# Reshaping an antibody against a staphylococcal S1C serine protease

The antibody covers a patch of short helices and neighboring strands on an S1C family serine protease from Staphylococcus, possibly a single domain of the protein. The patch mixes hydrophobic side chains with acidic and basic ones. All structures and binding outcomes here are computed predictions, and none has been measured.

Target sequence: MLAEELEKKGEIQYPNTGIGIKNVSDLLPYERNLLKVPEDVQNGIVVEKLKENGLGKKSGLKIGDVVVELDSKSIQNNLQYRQIIFNHRQDLKTLSAKIYREGKSQEIKIKLK

Starting antibody Fv: VH: DVQLQESGPGLVKPSQSLSLTCSVTGYPISPFLMDNWIRQFPGNKLEWMGYILSNGEIYYNPSLKNRVSITRDTSKNQFFLKLNSVTAEDTARYYCTRIVLDDDYWGQGTLVTVSA VL: DIVMTQSQKFMSTSVGDRVSITCKASQNIRKYLAWYQQKPGQSPKLLIYSASTRHTGVPDRFTGSGSGTDFTLTINNMKSEDLADYFCQQLNSTPYTFGAGTKLELK

Here is the predicted structure of the unmutated complex.
Amino acid sequence: MLAEELEKKGEIQYPNTGIGIKNVSDLLPYERNLLKVPEDVQNGIVVEKLKENGLGKKSGLKIGDVVVELDSKSIQNNLQYRQIIFNHRQDLKTLSAKIYREGKSQEIKIKLK
Amino acid sequence: DVQLQESGPGLVKPSQSLSLTCSVTGYPISPFLMDNWIRQFPGNKLEWMGYILSNGEIYYNPSLKNRVSITRDTSKNQFFLKLNSVTAEDTARYYCTRIVLDDDYWGQGTLVTVSA
Amino acid sequence: DIVMTQSQKFMSTSVGDRVSITCKASQNIRKYLAWYQQKPGQSPKLLIYSASTRHTGVPDRFTGSGSGTDFTLTINNMKSEDLADYFCQQLNSTPYTFGAGTKLELK
Repeated sequence: MLAEELEKKGEIQYPNTGIGIKNVSDLLPYERNLLKVPEDVQNGIVVEKLKENGLGKKSGLKIGDVVVELDSKSIQNNLQYRQIIFNHRQDLKTLSAKIYREGKSQEIKIKLK
Repeated sequence: DVQLQESGPGLVKPSQSLSLTCSVTGYPISPFLMDNWIRQFPGNKLEWMGYILSNGEIYYNPSLKNRVSITRDTSKNQFFLKLNSVTAEDTARYYCTRIVLDDDYWGQGTLVTVSA
Repeated sequence: DIVMTQSQKFMSTSVGDRVSITCKASQNIRKYLAWYQQKPGQSPKLLIYSASTRHTGVPDRFTGSGSGTDFTLTINNMKSEDLADYFCQQLNSTPYTFGAGTKLELK
């Protein structure tokens, strides 16, 4: 069940970042080439969707960004990514992320409020 | 609400060219898309005909023996199929598709009959 | 070209059964295999991509498995609405070839 479905049911309070994600491990070969995913990056998440006025876009994320580290933790998949976001549901602190964009690494700070 | 719609003539004479348009609505142009043409023959066999990627990269199925071209008009959110020198063996239902990462969209298909 | 073989052209089944449809690739396609369902008069509908990942909205009675050259689509607790043609497609390398399809029918 997607975190968005749980929020709709009112069961879990989850920060709304406006970031849609896909696992790097689910990328097709042509998608990896198009996104310039480094060969040694086999795990992580890809930013698939960004709400126009969402926190993800305001934080400087772009569609196609590959997130490999969040809050100093390595990201293997979308579940681990969501767990880290969920763990900050109360303090809503800005999280440091390591990303790849067009094959180059950089740091992005993701706001949760 | 993403929708794809094929359009073009349903009857083509042998040796002429088949030209189809795929019109896409409800989805903005993305830097991460693959637009495809796929046809389905009588008897239900599917053949992938080729793609055009968001970066302009094109690939044609060699089975079409260089008779195919695929082009795009990004300003109208449309892409096109041209198939030259058609024969009765090109009679099929022609589908356009768009893949955007894990989203997969198909048109309803258009029947093209090649007959004298 | 990578040949995708669905050795069973027709399968007879009953409501409630577990059904397994196979697809073999002529060379290693890793996990880059999709499964499509097609009902009469409709376009193919994506069920499974990357061998085992369900597309959004696909019931969990549909599962995909396999890697390399041997792939299986399993339908648990077969329902009457699952009667359709099923196609595999490889997306490892161009041209992105399809299997010839498997038609599910009631006994």

Numbering runs sequentially along each chain. Antibody residues are marked heavy or light. Each trial is compared with the parent sequence, the best design up to that point.

## Light Y96F

What happens when light Y96F removes a hydroxyl from CDR-L3?

The substitution is predicted to be tolerated. Tyrosine only grazes target Y30 and phenylalanine makes no lasting contact, so little seems to depend on the hydroxyl. The parent sequence stays.

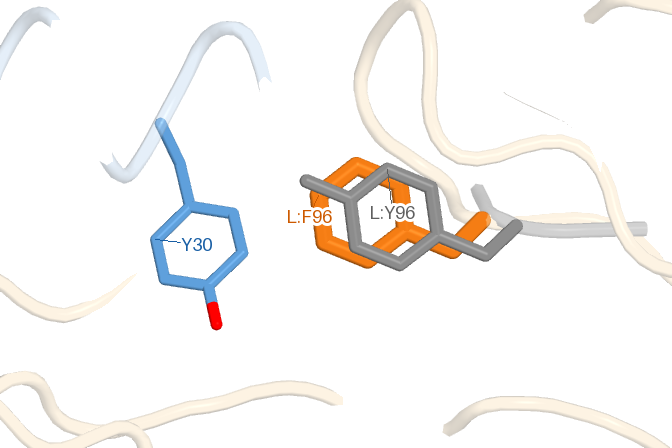
Light Y96F near target Y30, with the old side chain gray, the new one orange and target residues blue. Only one of the repeated predictions is pictured each time, with dashes for its possible hydrogen bonds; the text follows the consensus of the predictions, so the two can differ.

## Heavy N55G and light T53R

How does the antibody fare with heavy N55G and light T53R?

Predicted binding is weaker, and both are dropped. In CDR-L2, arginine turns a faint contact with target D26 into a salt bridge, but in CDR-H2, glycine loses asparagine's contact with target L34. Heavy D102 gains a salt bridge to target K22 while heavy D103 loses one to target K49. The new charge pairs apparently do not offset the losses.

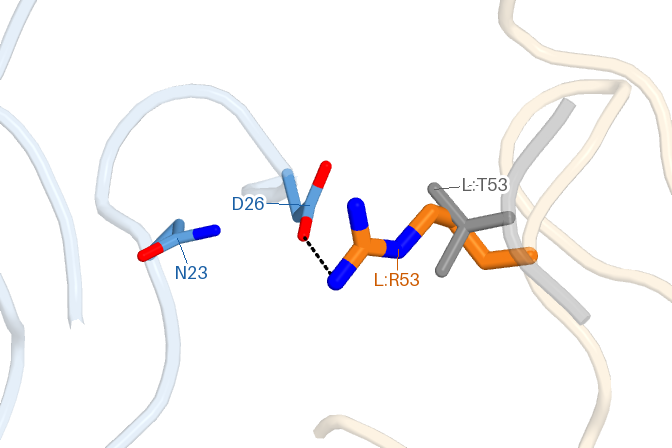
Light T53R with target N23 and D26.

## Heavy L101F

What does heavy L101F do in CDR-H3?

It is predicted to be advantageous. Leucine lies against target E31 and E48, with a backbone hydrogen bond to target K22. Phenylalanine gives up that bond and the E31 contact but nestles among target K22, L27, L35, V46 and E48. The larger ring probably buries hydrophobic surface that leucine misses. It joins the parent sequence.

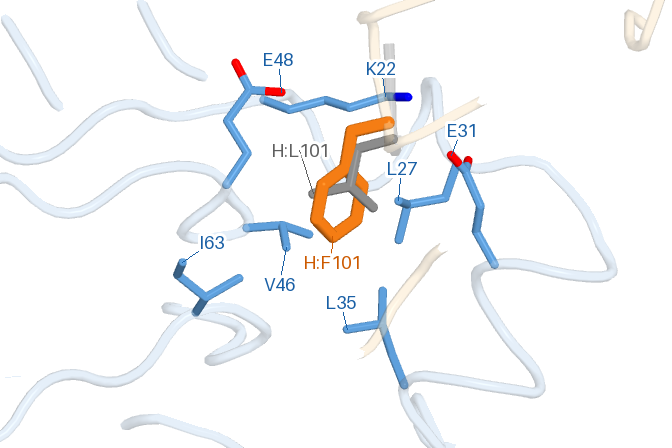
Heavy L101F among target K22, L27, E31, L35, V46, E48 and I63.

## Heavy L53T and F101Y, light Y32I and S50D

What follows from combining heavy L53T and F101Y with light Y32I and S50D?

The result is a large predicted loss, and none is kept. The variant cannot be placed reliably, so its contacts are unknown. In the parent sequence, heavy L53 covers target Y30 and L34, heavy F101 fills its hydrophobic pocket, and light Y32 covers target L28 and P29. Light S50 hydrogen-bonds to the backbone of target D26, whose charge could repel an aspartate.

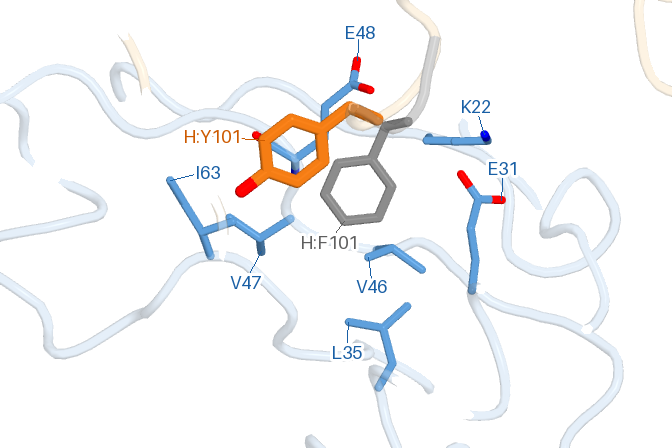
Heavy F101Y, laid onto the earlier design's pose, with target K22, E31, L35, V46, V47, E48 and I63.

## Heavy M34W and N55L

How do heavy M34W and N55L affect the complex?

The modelled interface deteriorates sharply, leaving no trustworthy binding arrangement, and the pair is discarded. Heavy M34 in CDR-H1 rests against target Y30, and heavy N55 against target L34. Rigid tryptophan may be too bulky to replace flexible methionine, though neither substitution is tested alone.

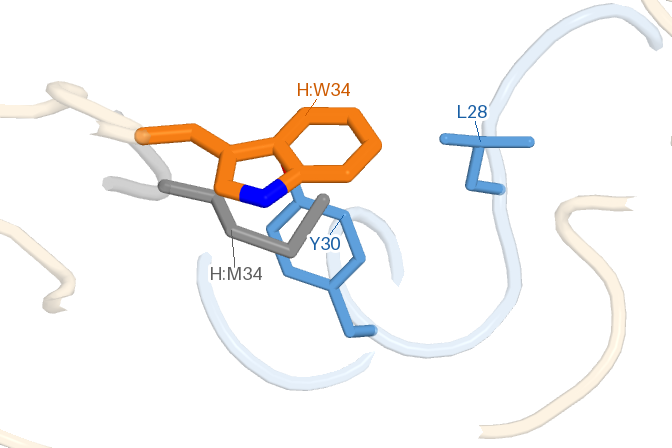
Heavy M34W with target L28 and Y30.

## Heavy F101N

What if heavy F101N replaces the ring with a small amide?

Predicted affinity decreases, so phenylalanine stays. Asparagine retains only target E48, losing the hydrophobic contacts with target L27, L35 and V46. The surrounding fit shifts: CDR-H1 gains some contacts, but heavy F32 leaves target L34, light L91 leaves target L28, and light S50 loses its hydrogen bond. The ring seems to steady the wider interface.

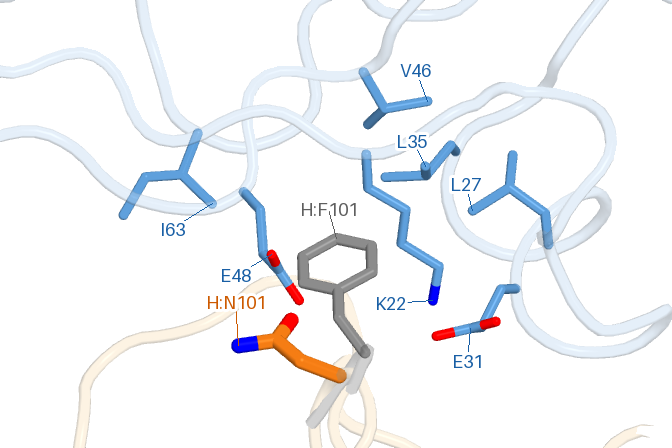
Heavy F101N with target K22, L27, E31, L35, V46, E48 and I63.

## Heavy L53G and F101Y, light Y32D and Y96I

Where do heavy L53G and F101Y lead alongside light Y32D and Y96I?

Predicted binding is far weaker, and the parent sequence stands. No dependable structure emerges. Glycine removes the side chain covering target Y30 and L34, while aspartate puts charge where a ring meets nonpolar target L28 and P29. Either could be costly, as could the other substitutions.

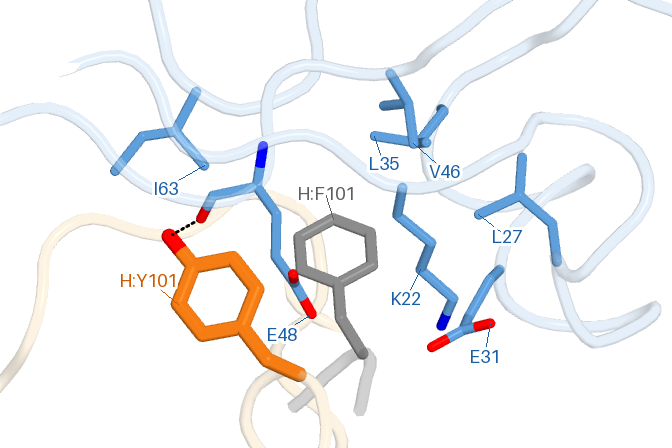
Heavy F101Y with target K22, L27, E31, L35, V46, E48 and I63.

## Heavy F32L and I99Q

What is the effect of heavy F32L with heavy I99Q?

Predicted affinity is about the same, and neither is adopted. Leucine in CDR-H1 keeps target L34 and L35 but loses target I63 and G64, and heavy F101 slips off target L35. Glutamine, like isoleucine, merely brushes the target. An aromatic ring appears unnecessary at heavy 32.

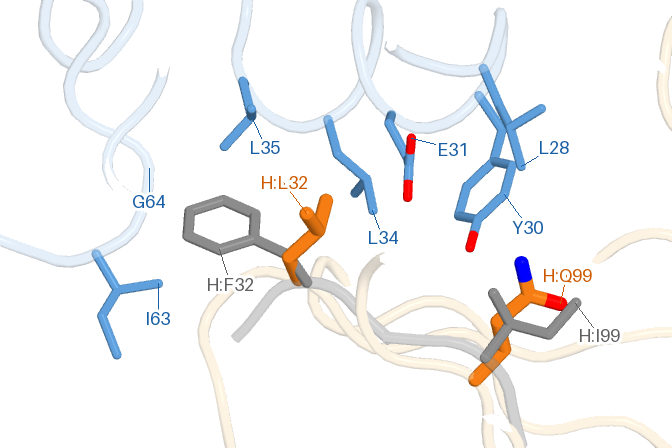
Heavy F32L and I99Q with target L28, Y30, E31, L34, L35, I63 and G64.

## Light N92S

Does light N92S in CDR-L3 make a difference?

The modelled interface is essentially unchanged. Both small polar residues only skim target P29, which probably leaves little to gain or lose. Asparagine remains.

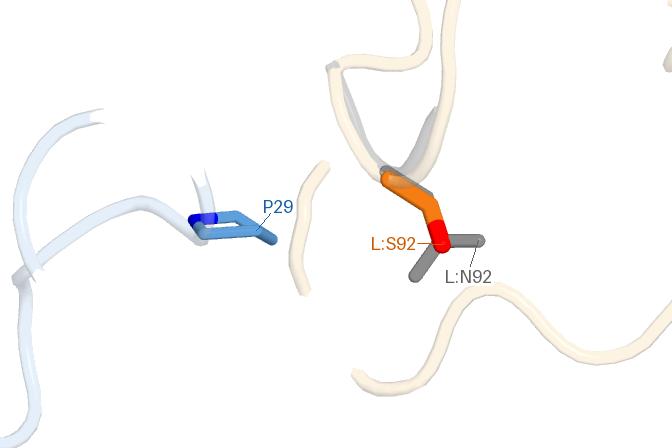
Light N92S beside target P29.

## Heavy I99K and light R30N

What comes of pairing heavy I99K with light R30N?

The pair gives a predicted gain and enters the parent sequence. Isoleucine grazes target Y30, and lysine grazes both target L28 and Y30. Asparagine loses arginine's faint contact with target P29, and light S50 loses its hydrogen bond to target D26. These contacts do not explain the gain.

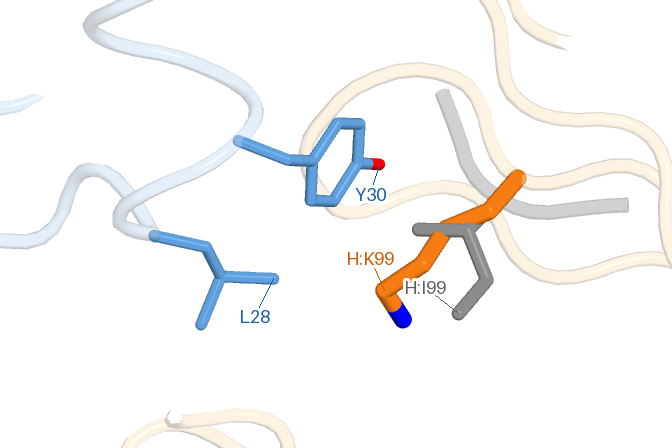
Heavy I99K with target L28 and Y30.

## Heavy F101Y and D103S, light K31S and Y32F

How do heavy F101Y and D103S perform with light K31S and Y32F?

Together they are predicted to be severely damaging, and all are dropped. The serines lose salt bridges, heavy D103's to target K49 and light K31's to target D26. Tyrosine hydrogen-bonds to the backbone of target E48 but abandons target L27, L35, V46 and I63. Light F32 preserves the contacts with target L28 and P29, so the lost charge pairs and hydrophobic burial are likelier causes.

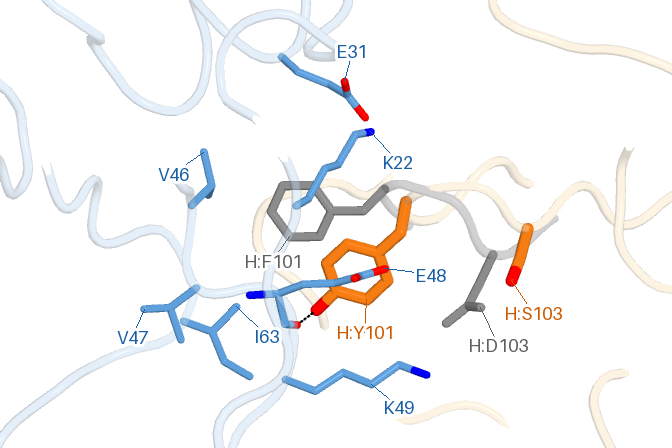
Heavy F101Y and D103S with target K22, E31, V46, V47, E48, K49 and I63.

## Heavy P28T and F32V, light Y32H and N92D

What happens with heavy P28T and F32V plus light Y32H and N92D?

The modelled interface improves, and all are carried forward. Valine keeps target L34 and L35, trading target I63 and G64 for E31, while neighboring heavy P31 gains target L35. Histidine still covers target L28 and P29, though light K31 loses its hydrogen bond to target S25. Heavy 28 stays off the target and light 92 stays marginal. CDR-H1 may sit more snugly, but no single substitution can be credited.

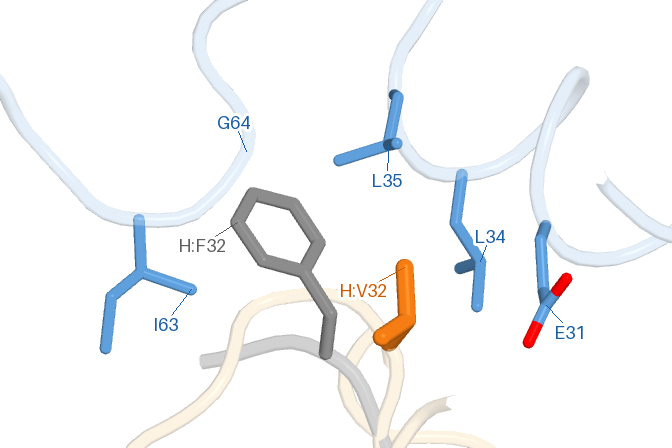
Heavy F32V with target E31, L34, L35, I63 and G64.

## Heavy D103E

What does lengthening an acidic side chain through heavy D103E do?

Predicted binding holds level. Glutamate keeps the salt bridge to target K49, suggesting that the flexible lysine accommodates either length. The parent sequence retains aspartate.

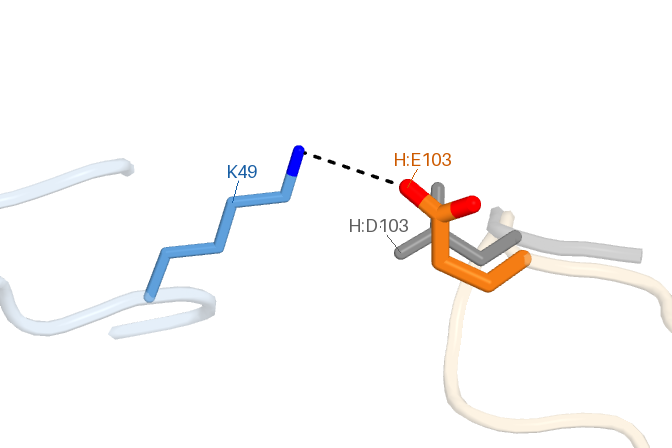
Heavy D103E with target K49.

## Light Y96P

How does CDR-L3 respond to light Y96P?

Proline is predicted to be tolerated, though it is not adopted. Only a glancing contact with target Y30 disappears, again suggesting that this position contributes little.

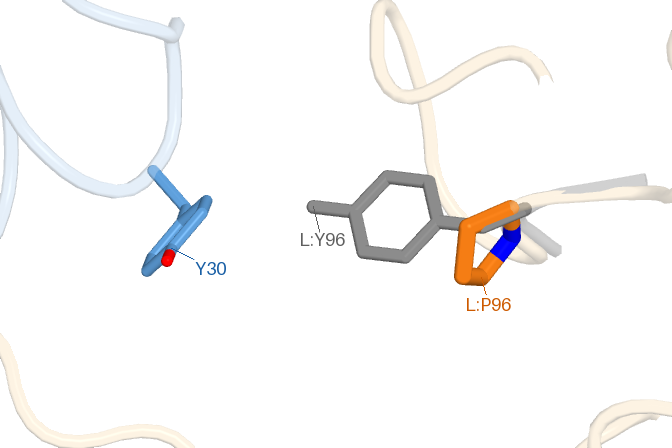
Light Y96P near target Y30.

## Heavy P31M, N55L, F101Y and D103Q

What results from heavy P31M, N55L, F101Y and D103Q together?

There is a predicted loss, and the set is discarded. Methionine keeps target L35 but loses I63, leucine lets go of target L34, and tyrosine loses target L35 and V46. Glutamine exchanges the salt bridge to target K49 for a hydrogen bond to target E48. New backbone hydrogen bonds, from heavy Y101 to target E31 and heavy V32 to target Y30, apparently cannot compensate.

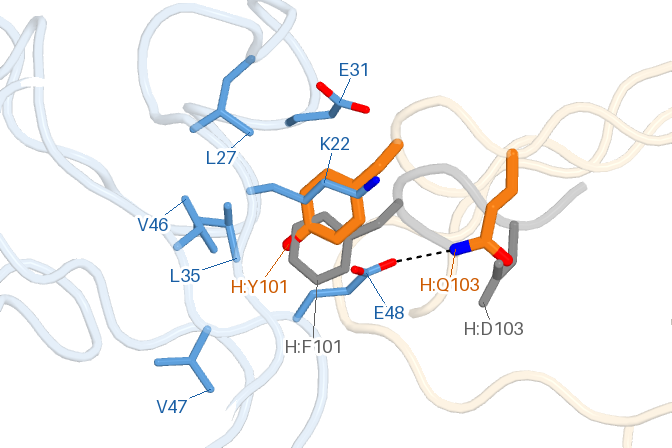
Heavy F101Y and D103Q with target K22, L27, E31, L35, V46, V47 and E48.

## Heavy M34I and light S50V

Do heavy M34I and light S50V alter the fit?

Predicted affinity hardly moves, and neither is kept. Isoleucine maintains the contact with target Y30, although heavy L53 loses its own. Valine lies closer against target D26 than serine does. These changes may cancel out.

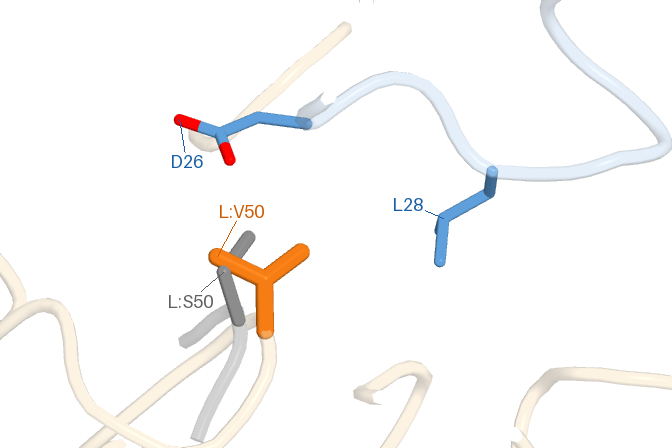
Light S50V with target D26 and L28.

## Heavy V32S, N55D and D103E, light Y96N

What do heavy V32S, N55D and D103E do with light Y96N?

Predicted binding is weaker, so the parent sequence stays. Serine only brushes target E31, L34 and L35, where valine fits closely. Aspartate keeps target L34, glutamate keeps the salt bridge to target K49, and asparagine loses a faint contact with target Y30. Reduced hydrophobic contact at heavy 32 is the likeliest cause.

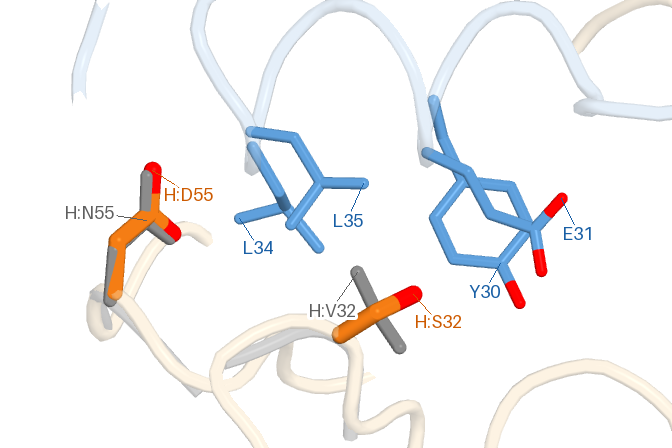
Heavy V32S and N55D with target Y30, E31, L34 and L35.

## Heavy N55D

What does heavy N55D do by itself?

It is predicted to be tolerated, with no gain, and asparagine stays. The similarly shaped aspartate still rests against target L34, so it is unlikely to explain the preceding loss on its own.

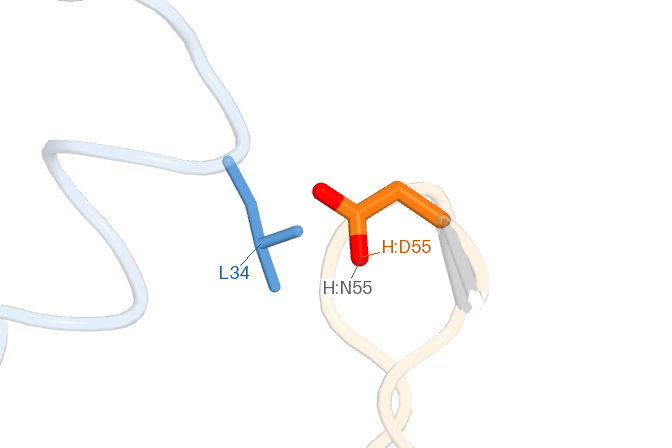
Heavy N55D beside target L34.

## What this target wants from a binder

The best design carries heavy P28T, F32V, I99K and L101F with light R30N, Y32H and N92D. Its interface is modelled confidently, and predicted binding is far stronger than at the start.

Final antibody Fv: VH: DVQLQESGPGLVKPSQSLSLTCSVTGYTISPVLMDNWIRQFPGNKLEWMGYILSNGEIYYNPSLKNRVSITRDTSKNQFFLKLNSVTAEDTARYYCTRKVFDDDYWGQGTLVTVSA VL: DIVMTQSQKFMSTSVGDRVSITCKASQNINKHLAWYQQKPGQSPKLLIYSASTRHTGVPDRFTGSGSGTDFTLTINNMKSEDLADYFCQQLDSTPYTFGAGTKLELK

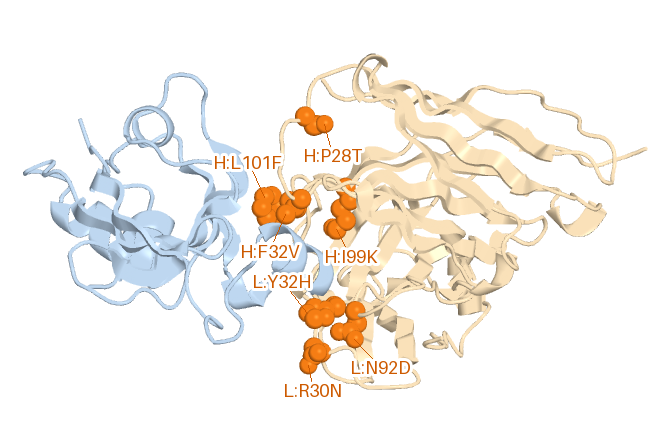
The final complex, with the target pale blue, the antibody pale orange and side chains that differ from the start as orange spheres.

The predictions most clearly favor phenylalanine at heavy 101, against target L27, L35 and V46. They also favor a hydrophobic residue at heavy 32 against target L34 and L35, where valine suffices. Heavy M34 and L53 cover target Y30, asparagine or aspartate suits heavy 55 beside target L34, and a ring at light 32 joins light L91 over target L28. Around this core, heavy D102 pairs with target K22, and either acidic residue at heavy 103 pairs with target K49. Light 92 and 96 appear permissive.

The predictions disfavor asparagine at heavy 101. Every variant with tyrosine there also fares worse, although always alongside other substitutions. With the same caveat, they argue against serine at heavy 32, tryptophan at heavy 34, shrinking heavy 53, glycine or leucine at heavy 55, losing the ring at light 32, and removing the charge at heavy 103 or light 31.